# Substitutions in a minibinder against a DUF6950 protein

The target is a DUF6950 domain-containing protein from Alphaproteobacteria.

Target sequence: MSRAMQLIDYLDAVRAKRFRPGSHDCGMYVAGWVKVATGVDHGERWRGRYRSMAGLTRVMAQDGFASHVDYIASLFPEIPPAVAQVGDLAVCEGSAMGIFASDRVFVLRPDGLGHLSRLKAERAFQI

Starting binder sequence: SEKALKLLFLIYKNAFEELKLPEAVEEATKVYEEVIKNGGKISVEELKKKFKEIWEKHKHKVLQ

Backbone model:
């Protein structure tokens, strides 16, 4: 199964889920995708340990990470956004996490799954 | 809603582009444009069915 087809299935599965810090937020959304793509659940360490984005910051600081972006940066090589492939991870709007597609990045925000031009990605990580 | 319909369209359009299926991109775009022209009265599930039918029509070009 190509990453493009895996990503369709993943995005379809999560597109209607409500934003909920600790279970379905921008970090857990991309961790869920990484689990589909690589088989490793990088969100497991944090799941259930927080119920707000401020709580996430606190538990990550306890473990030595300044942010969820810093945690992702510890796991995957950072690459220029221009060379990111479908399924690679994006940072948008300062700290929101997204997944690259052909011309969009699909980001999860408090109001749900949305999209941006991939040209809006500020950082990228290869998975 | 129209937001949900647009999101679904963009998910499929981007996938067809990545798979290098320009005819599927065109077909999906025409379907979406007709839906919006008619006021977006289709359910998300009905629109998904239309995009899945487009995929089934073109998937042989990728799986060769």

All structures and outcomes here are computed predictions, and none has been tested by experiment.

## L7E

Problem: What happens when glutamate replaces Leu7 in the binder's first helix?

Solution: The design ranks far worse than the starting sequence, which remains the incumbent. Leu7 rests against target Phe106 and Leu113, whereas the glutamate variant cannot be placed reliably. A charge is probably costly beside these hydrophobic side chains.

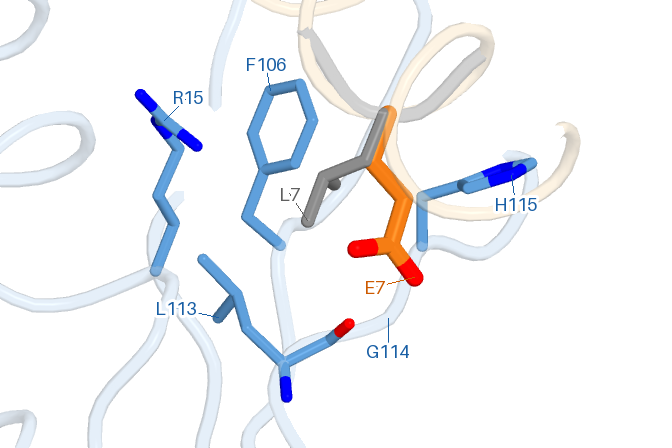
L7E is overlaid on the earlier pose, with the old side chain gray, the new one orange, and target residues, including Phe106 and Leu113, blue. Here and below, any dashes link polar atoms that lie close in one sampled model; only those that persist from model to model count as bonds in the text.

## N14K+L19F+W55Y

Problem: How do N14K+L19F+W55Y, spanning helices 1 and 3, fare together?

Solution: Predicted affinity decreases sharply. In the incumbent, Asn14 hydrogen-bonds to the target backbone from Ser102 to Arg104, Leu19 touches target Ala4 and Met5, and Trp55 also meets Met5. The variant has no dependable binding mode, and this design alone cannot assign the blame.

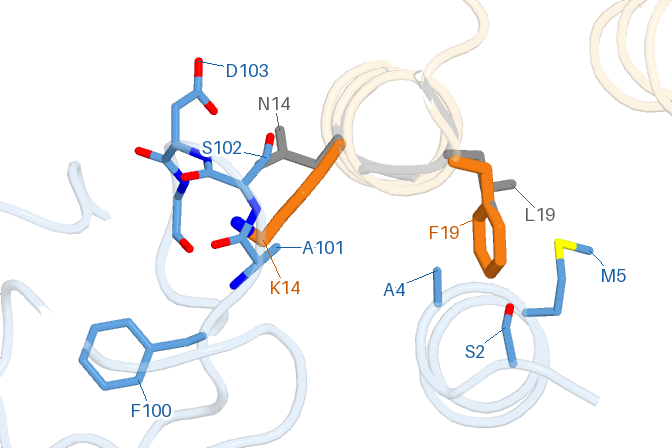
N14K+L19F is overlaid on the earlier pose near target Ala4, Met5 and Ser102 to Arg104.

## E18R

Problem: What does reversing the charge of binder Glu18, in helix 1, do?

Solution: The predicted effect is negative. Arginine lies against target Ala4 and Val86 just as glutamate does. Elsewhere, binder Asn14 gains packing with target Ser102 and binder Leu8 leaves target Arg15, but these shifts offer no clear explanation.

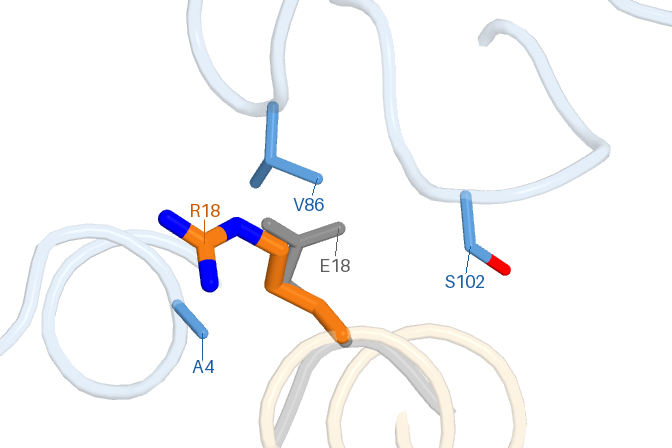
E18R is shown with target Ala4, Val86 and Ser102.

## L7D+V44D+W55A

Problem: What follows from L7D+V44D+W55A, which alters both helix 1 and helix 3?

Solution: This design ranks worse. Binder Asp44 forms a salt bridge with target Arg15, but binder Glu45 loses its own, as does binder Lys3 with target Asp111. Binder Asp7 only grazes target Leu113 and His115, and Ala55 gives up the contact with target Met5. Lost hydrophobic packing plausibly outweighs the new polar contacts, though the substitutions cannot be separated.

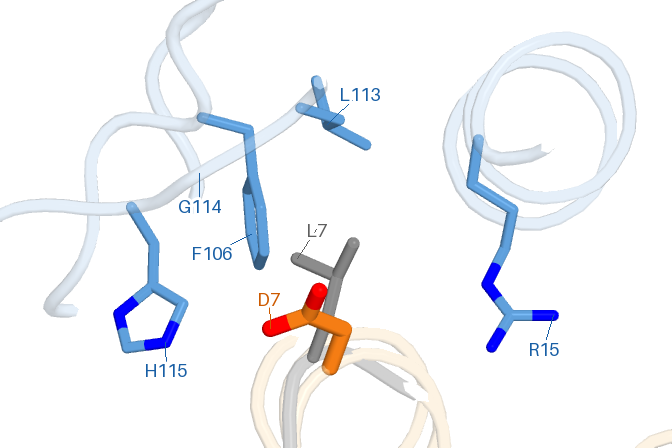
L7D appears beside target Phe106, Leu113 and His115.

## E2L

Problem: How does the binder respond to leucine in place of Glu2, at the start of helix 1?

Solution: Predicted affinity increases, and E2L enters the incumbent. Neither side chain touches the target consistently, so the contacts do not explain the gain.

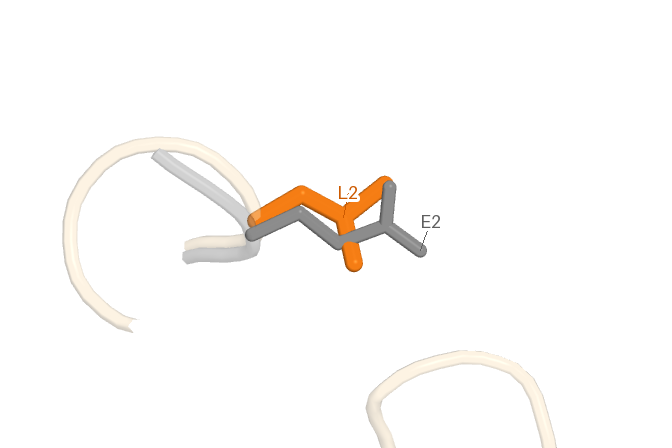
E2L is shown with no target residue near enough to draw.

## K6E

Problem: What comes of exchanging Lys6 for glutamate in the binder's first helix?

Solution: K6E is computed to be favorable and is carried forward. Lysine only brushes target His115, while glutamate hydrogen-bonds to it. A carboxylate is a good acceptor for a histidine NH, which may account for the gain. The backbone of binder Asn14 also acquires a hydrogen bond to target Ser102.

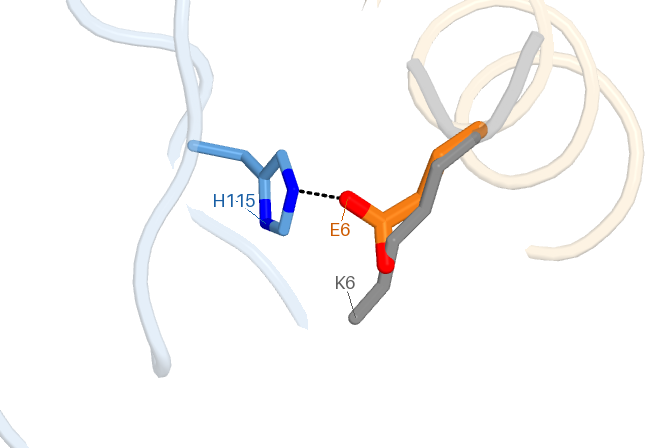
K6E is drawn next to target His115.

## Y12E

Problem: What if binder Tyr12, in helix 1, becomes glutamate?

Solution: The predicted effect is strongly negative. Tyrosine leans on target Ile8, and with glutamate no trustworthy arrangement of the complex emerges. A charged group is presumably a poor replacement for an aromatic ring against this nonpolar residue.

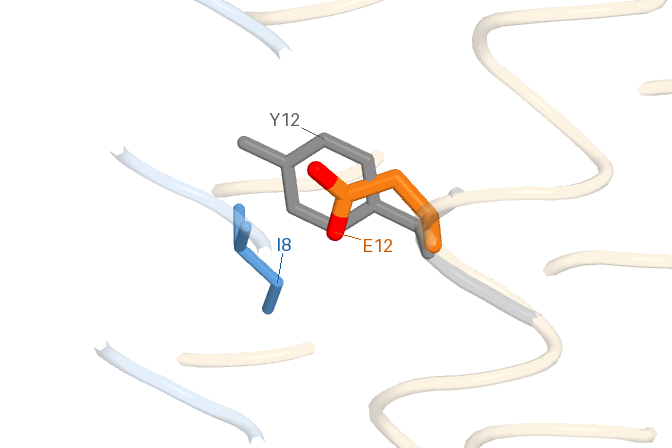
Y12E is superimposed on the earlier pose beside target Ile8.

## L10I

Problem: Does it matter if binder Leu10, in helix 1, becomes its isomer isoleucine?

Solution: The design ranks far worse. Both residues contact target Phe106 and His115, but binder Asn14 loses hydrogen bonds with target Ser102 and Arg104. Isoleucine's different shape may nudge the helix enough to disturb the asparagine one turn away.

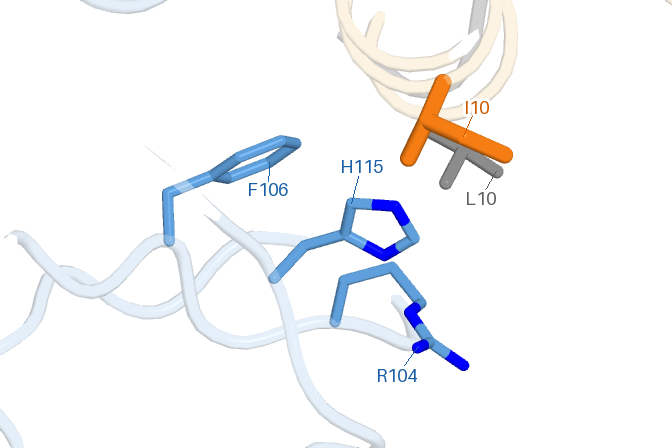
L10I is shown among target Arg104, Phe106 and His115.

## A15M

Problem: What is the effect of extending binder Ala15, in helix 1, to methionine?

Solution: Predicted affinity decreases greatly. Methionine keeps alanine's contact with target Ile8 and also reaches target Ala4, so lost contacts do not explain the result. Perhaps a small residue lets the helix sit closer to the target.

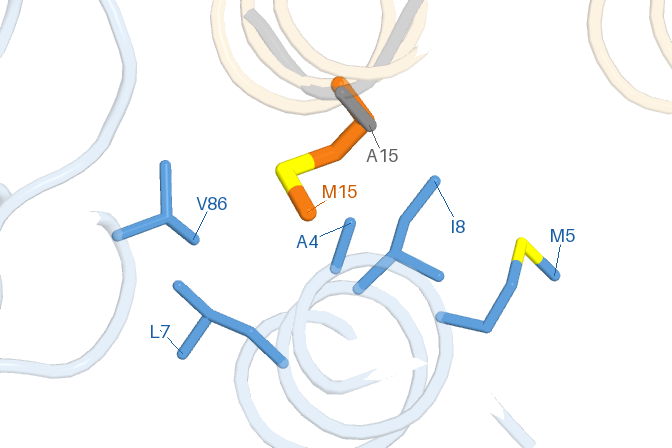
A15M appears with target Ala4, Met5, Ile8 and Val86.

## N14F

Problem: How does phenylalanine compare with Asn14 in the binder's first helix?

Solution: It ranks worse. The ring finds nonpolar partners in target Leu7, Ile8, Val86 and Ala101, but the hydrogen bonds to target Ser102 through Arg104 disappear. Binder Ile11 and Tyr12 also lose touch with target Ile8, suggesting that the ring's bulk displaces its neighbors.

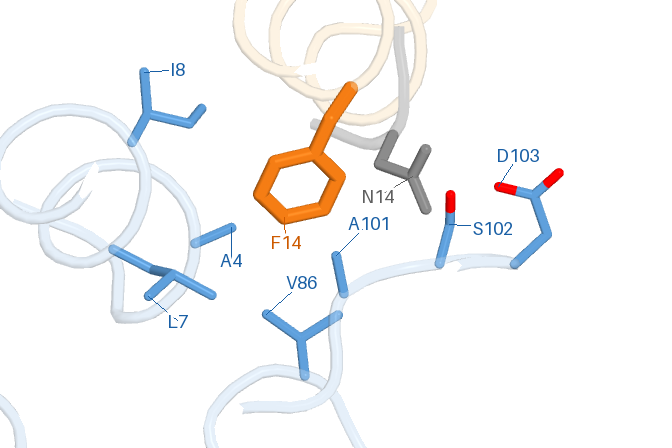
N14F is shown with target Leu7, Ile8, Val86, Ala101 and Ser102.

## I11M

Problem: What happens with methionine in place of binder Ile11, midway along helix 1?

Solution: The predicted effect is positive, and this design becomes the incumbent. Isoleucine contacts target Ile8, Leu11 and Phe106; methionine contacts target Leu11, Asp12 and Phe106. Its longer, unbranched chain may adapt better to this largely hydrophobic surface.

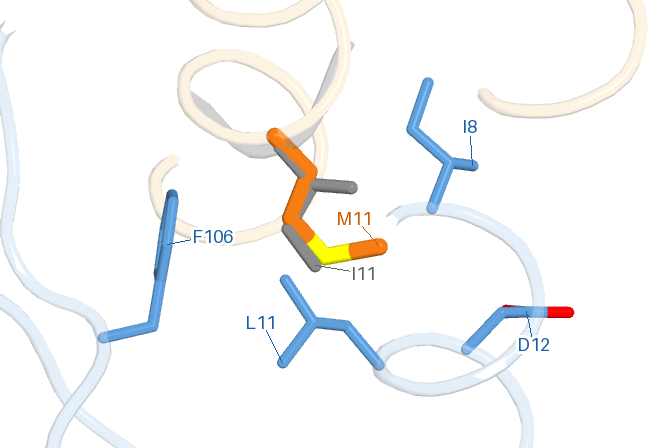
I11M is drawn among target Ile8, Leu11, Asp12 and Phe106.

## K48H

Problem: How does histidine fare in place of Lys48, in the binder's third helix?

Solution: K48H is computed to be highly unfavorable. Lysine lies against target Asp12 and forms a salt bridge with it, while the histidine variant's placement is uncertain. Being shorter and mostly neutral, histidine may be unable to maintain contact there.

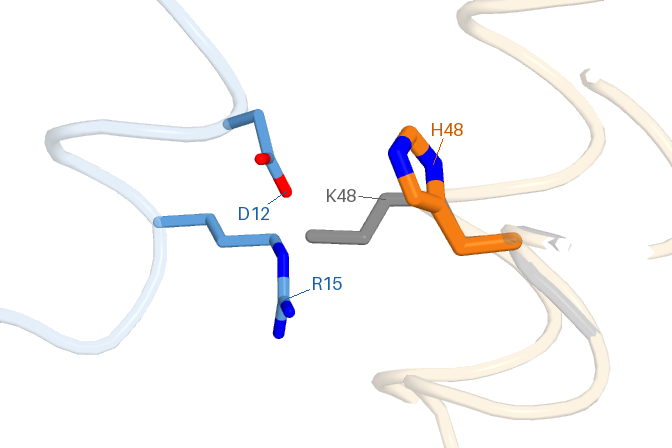
K48H is overlaid on the earlier pose near target Asp12 and Arg15.

## L7Y

Problem: What does tyrosine do in place of binder Leu7?

Solution: Predicted affinity decreases steeply. Tyrosine meets target Phe106, Leu113 and Gly114, as leucine does, so the contacts leave the drop unexplained. The site may prefer a compact, wholly nonpolar side chain, which would also fit the glutamate and aspartate results.

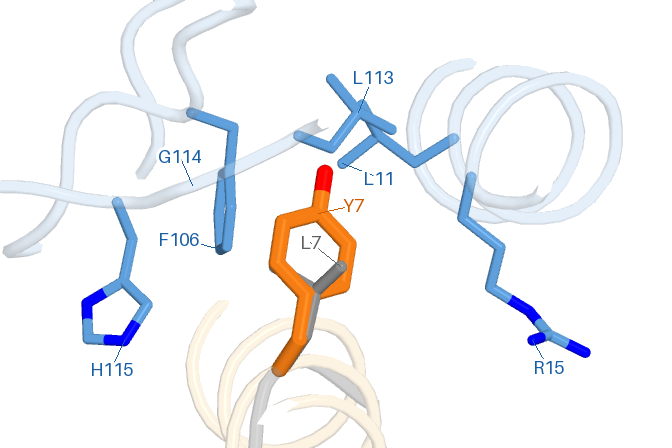
L7Y appears beside target Phe106, Leu113 and Gly114.

## N14K

Problem: What happens when binder Asn14 becomes lysine with no accompanying substitution?

Solution: The design ranks far worse. Asparagine's short amide hydrogen-bonds to the target backbone around Ser102, whereas lysine yields no reliable complex. Its length and charge probably suit this site poorly, and could be enough to explain the result for N14K+L19F+W55Y.

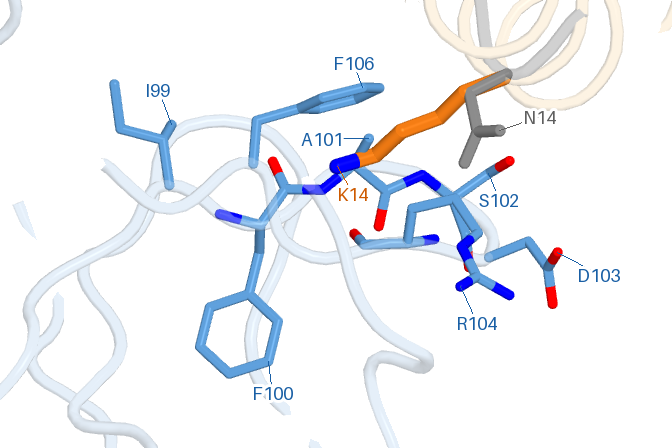
N14K is superimposed on the earlier pose near target Ala101 to Arg104 and Phe106.

## N14Y

Problem: How does tyrosine fare in place of binder Asn14?

Solution: The predicted effect is large and negative. Tyrosine hydrogen-bonds to the backbone of target Ala4 and Ile8 and touches target Leu7, Val86, Ala101 and Phe106. However, asparagine's hydrogen bonds vanish and binder Ala15 parts from target Ile8. As with phenylalanine, bulk seems to unsettle nearby packing.

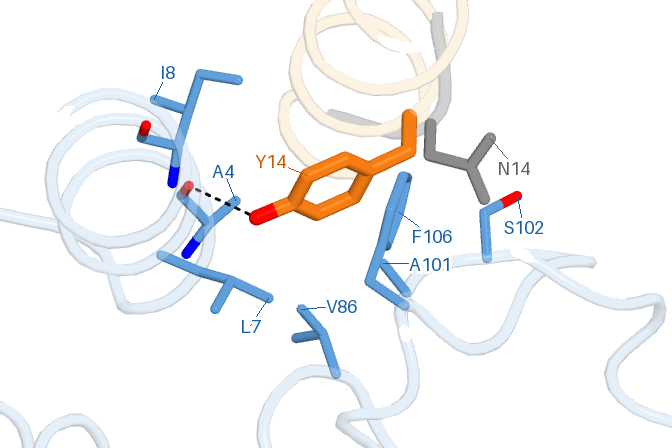
N14Y is shown with target Ala4, Leu7, Ile8, Val86, Ala101 and Phe106.

## L10V+N14A+L63P

Problem: What results from L10V+N14A+L63P, which shortens side chains in helix 1 and puts proline in the binder's terminal loop?

Solution: The design ranks better and takes over as the incumbent. Binder Val10 retains target Phe106 and His115 and adds Arg104. Binder Ala14 nestles against target Ala101 and Phe106, while Pro63 makes no lasting target contact. Asparagine's hydrogen bonds are gone, but binder Glu18 now bonds to the backbone of target Ser102.

The smaller residues may fit well together, and without Asn14 there is no asparagine network for a branched residue at position 10 to disturb. No single substitution can be credited.

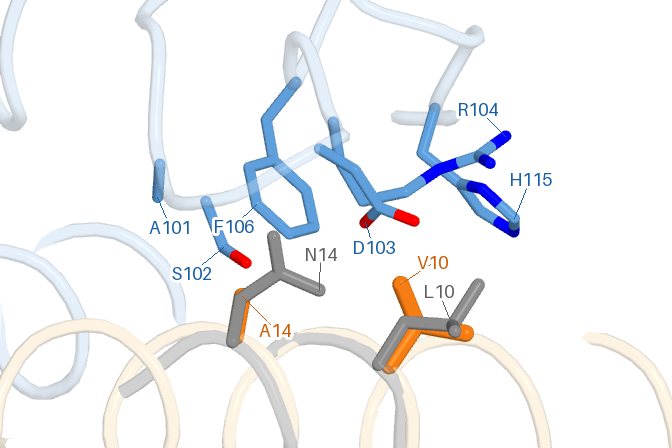
L10V+N14A is drawn with target Ala101, Ser102, Arg104, Phe106 and His115.

## K48R

Problem: What is the effect of arginine in place of binder Lys48?

Solution: Predicted affinity is essentially unchanged, so the incumbent stays. Arginine preserves the packing and salt bridge with target Asp12, along with the nearness to like-charged target Arg15. Binder Lys52 gains a salt bridge to target Asp9 while binder Glu45 loses one to Arg15, possibly an even trade.

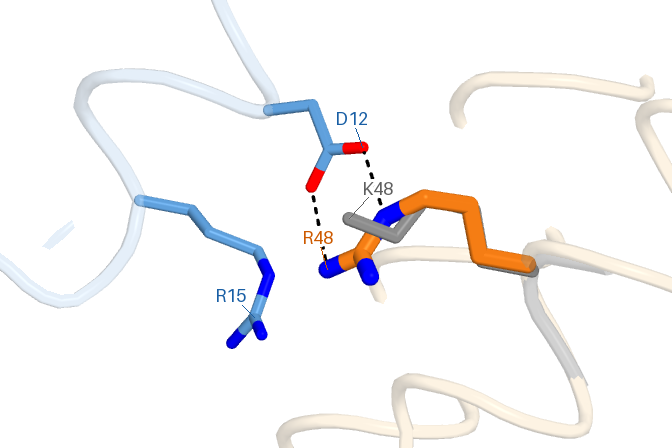
K48R appears with target Asp12 and Arg15.

## K48Y

Problem: What if binder Lys48 becomes tyrosine?

Solution: The design ranks about the same, and lysine is retained. Tyrosine still rests on target Asp12, giving up the salt bridge but removing a positive charge near target Arg15. Binder Tyr12 also gains a hydrogen bond to Asp12. Alongside arginine and histidine, this suggests that reaching Asp12 matters more than charge.

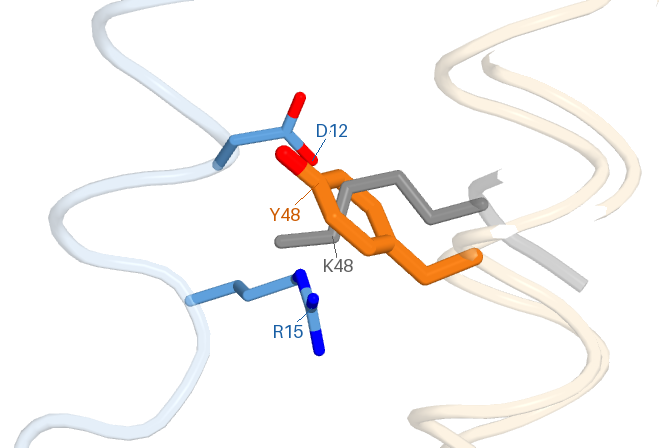
K48Y is shown beside target Asp12 and Arg15.

## E2L+K6E+L10V+I11M+N14A+L63P

The best design overall carries these substitutions and ranks far better than the start, with a confidently predicted interface.

Final binder sequence: SLKALELLFVMYKAAFEELKLPEAVEEATKVYEEVIKNGGKISVEELKKKFKEIWEKHKHKVPQ

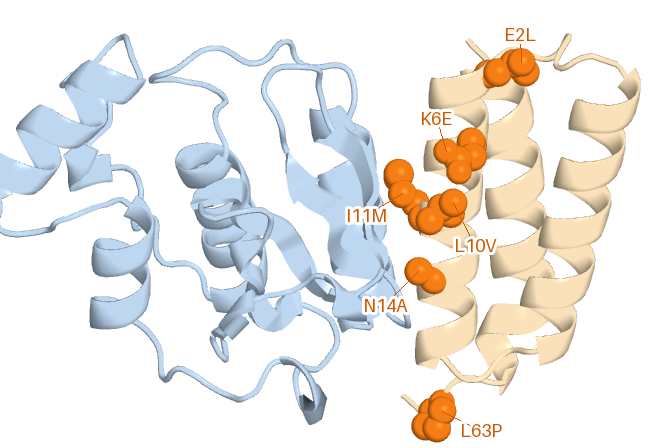
The final complex shows the target in pale blue, the binder in pale orange, and side chains that differ from the start as orange spheres.

## What does this target want from a binder?

The predictions favor a first helix with a closely fitting hydrophobic face. Binder Leu7, Val10, Met11 and Ala14 gather around target Phe106, while binder Tyr12, Ala15 and Leu19 cover target Ala4, Met5 and Ile8. Leucine is preferred at position 7, flexible methionine at 11, tyrosine over glutamate at 12, and small alanine at 15. Valine at 10 and alanine at 14 are supported only in combination, together with Pro63.

Polar contacts border this face: binder Glu6 hydrogen-bonds to target His115, and binder Glu17 and Glu18 to target Ser102. From helix 3, Glu45 pairs with target Arg15, Trp55 covers target Met5, and position 48 reaches target Asp12 about equally well with lysine, arginine or tyrosine. Binder Leu2 is favored for reasons the interface does not reveal.

On the binder, the predictions argue against acidic residues or tyrosine at 7, lysine or aromatic rings at 14, methionine at 15, arginine at 18, histidine at 48, and isoleucine at 10 alongside Asn14. Larger side chains at 14 and 15 reach new target residues yet lower predicted affinity, so fit appears to matter more than added contact.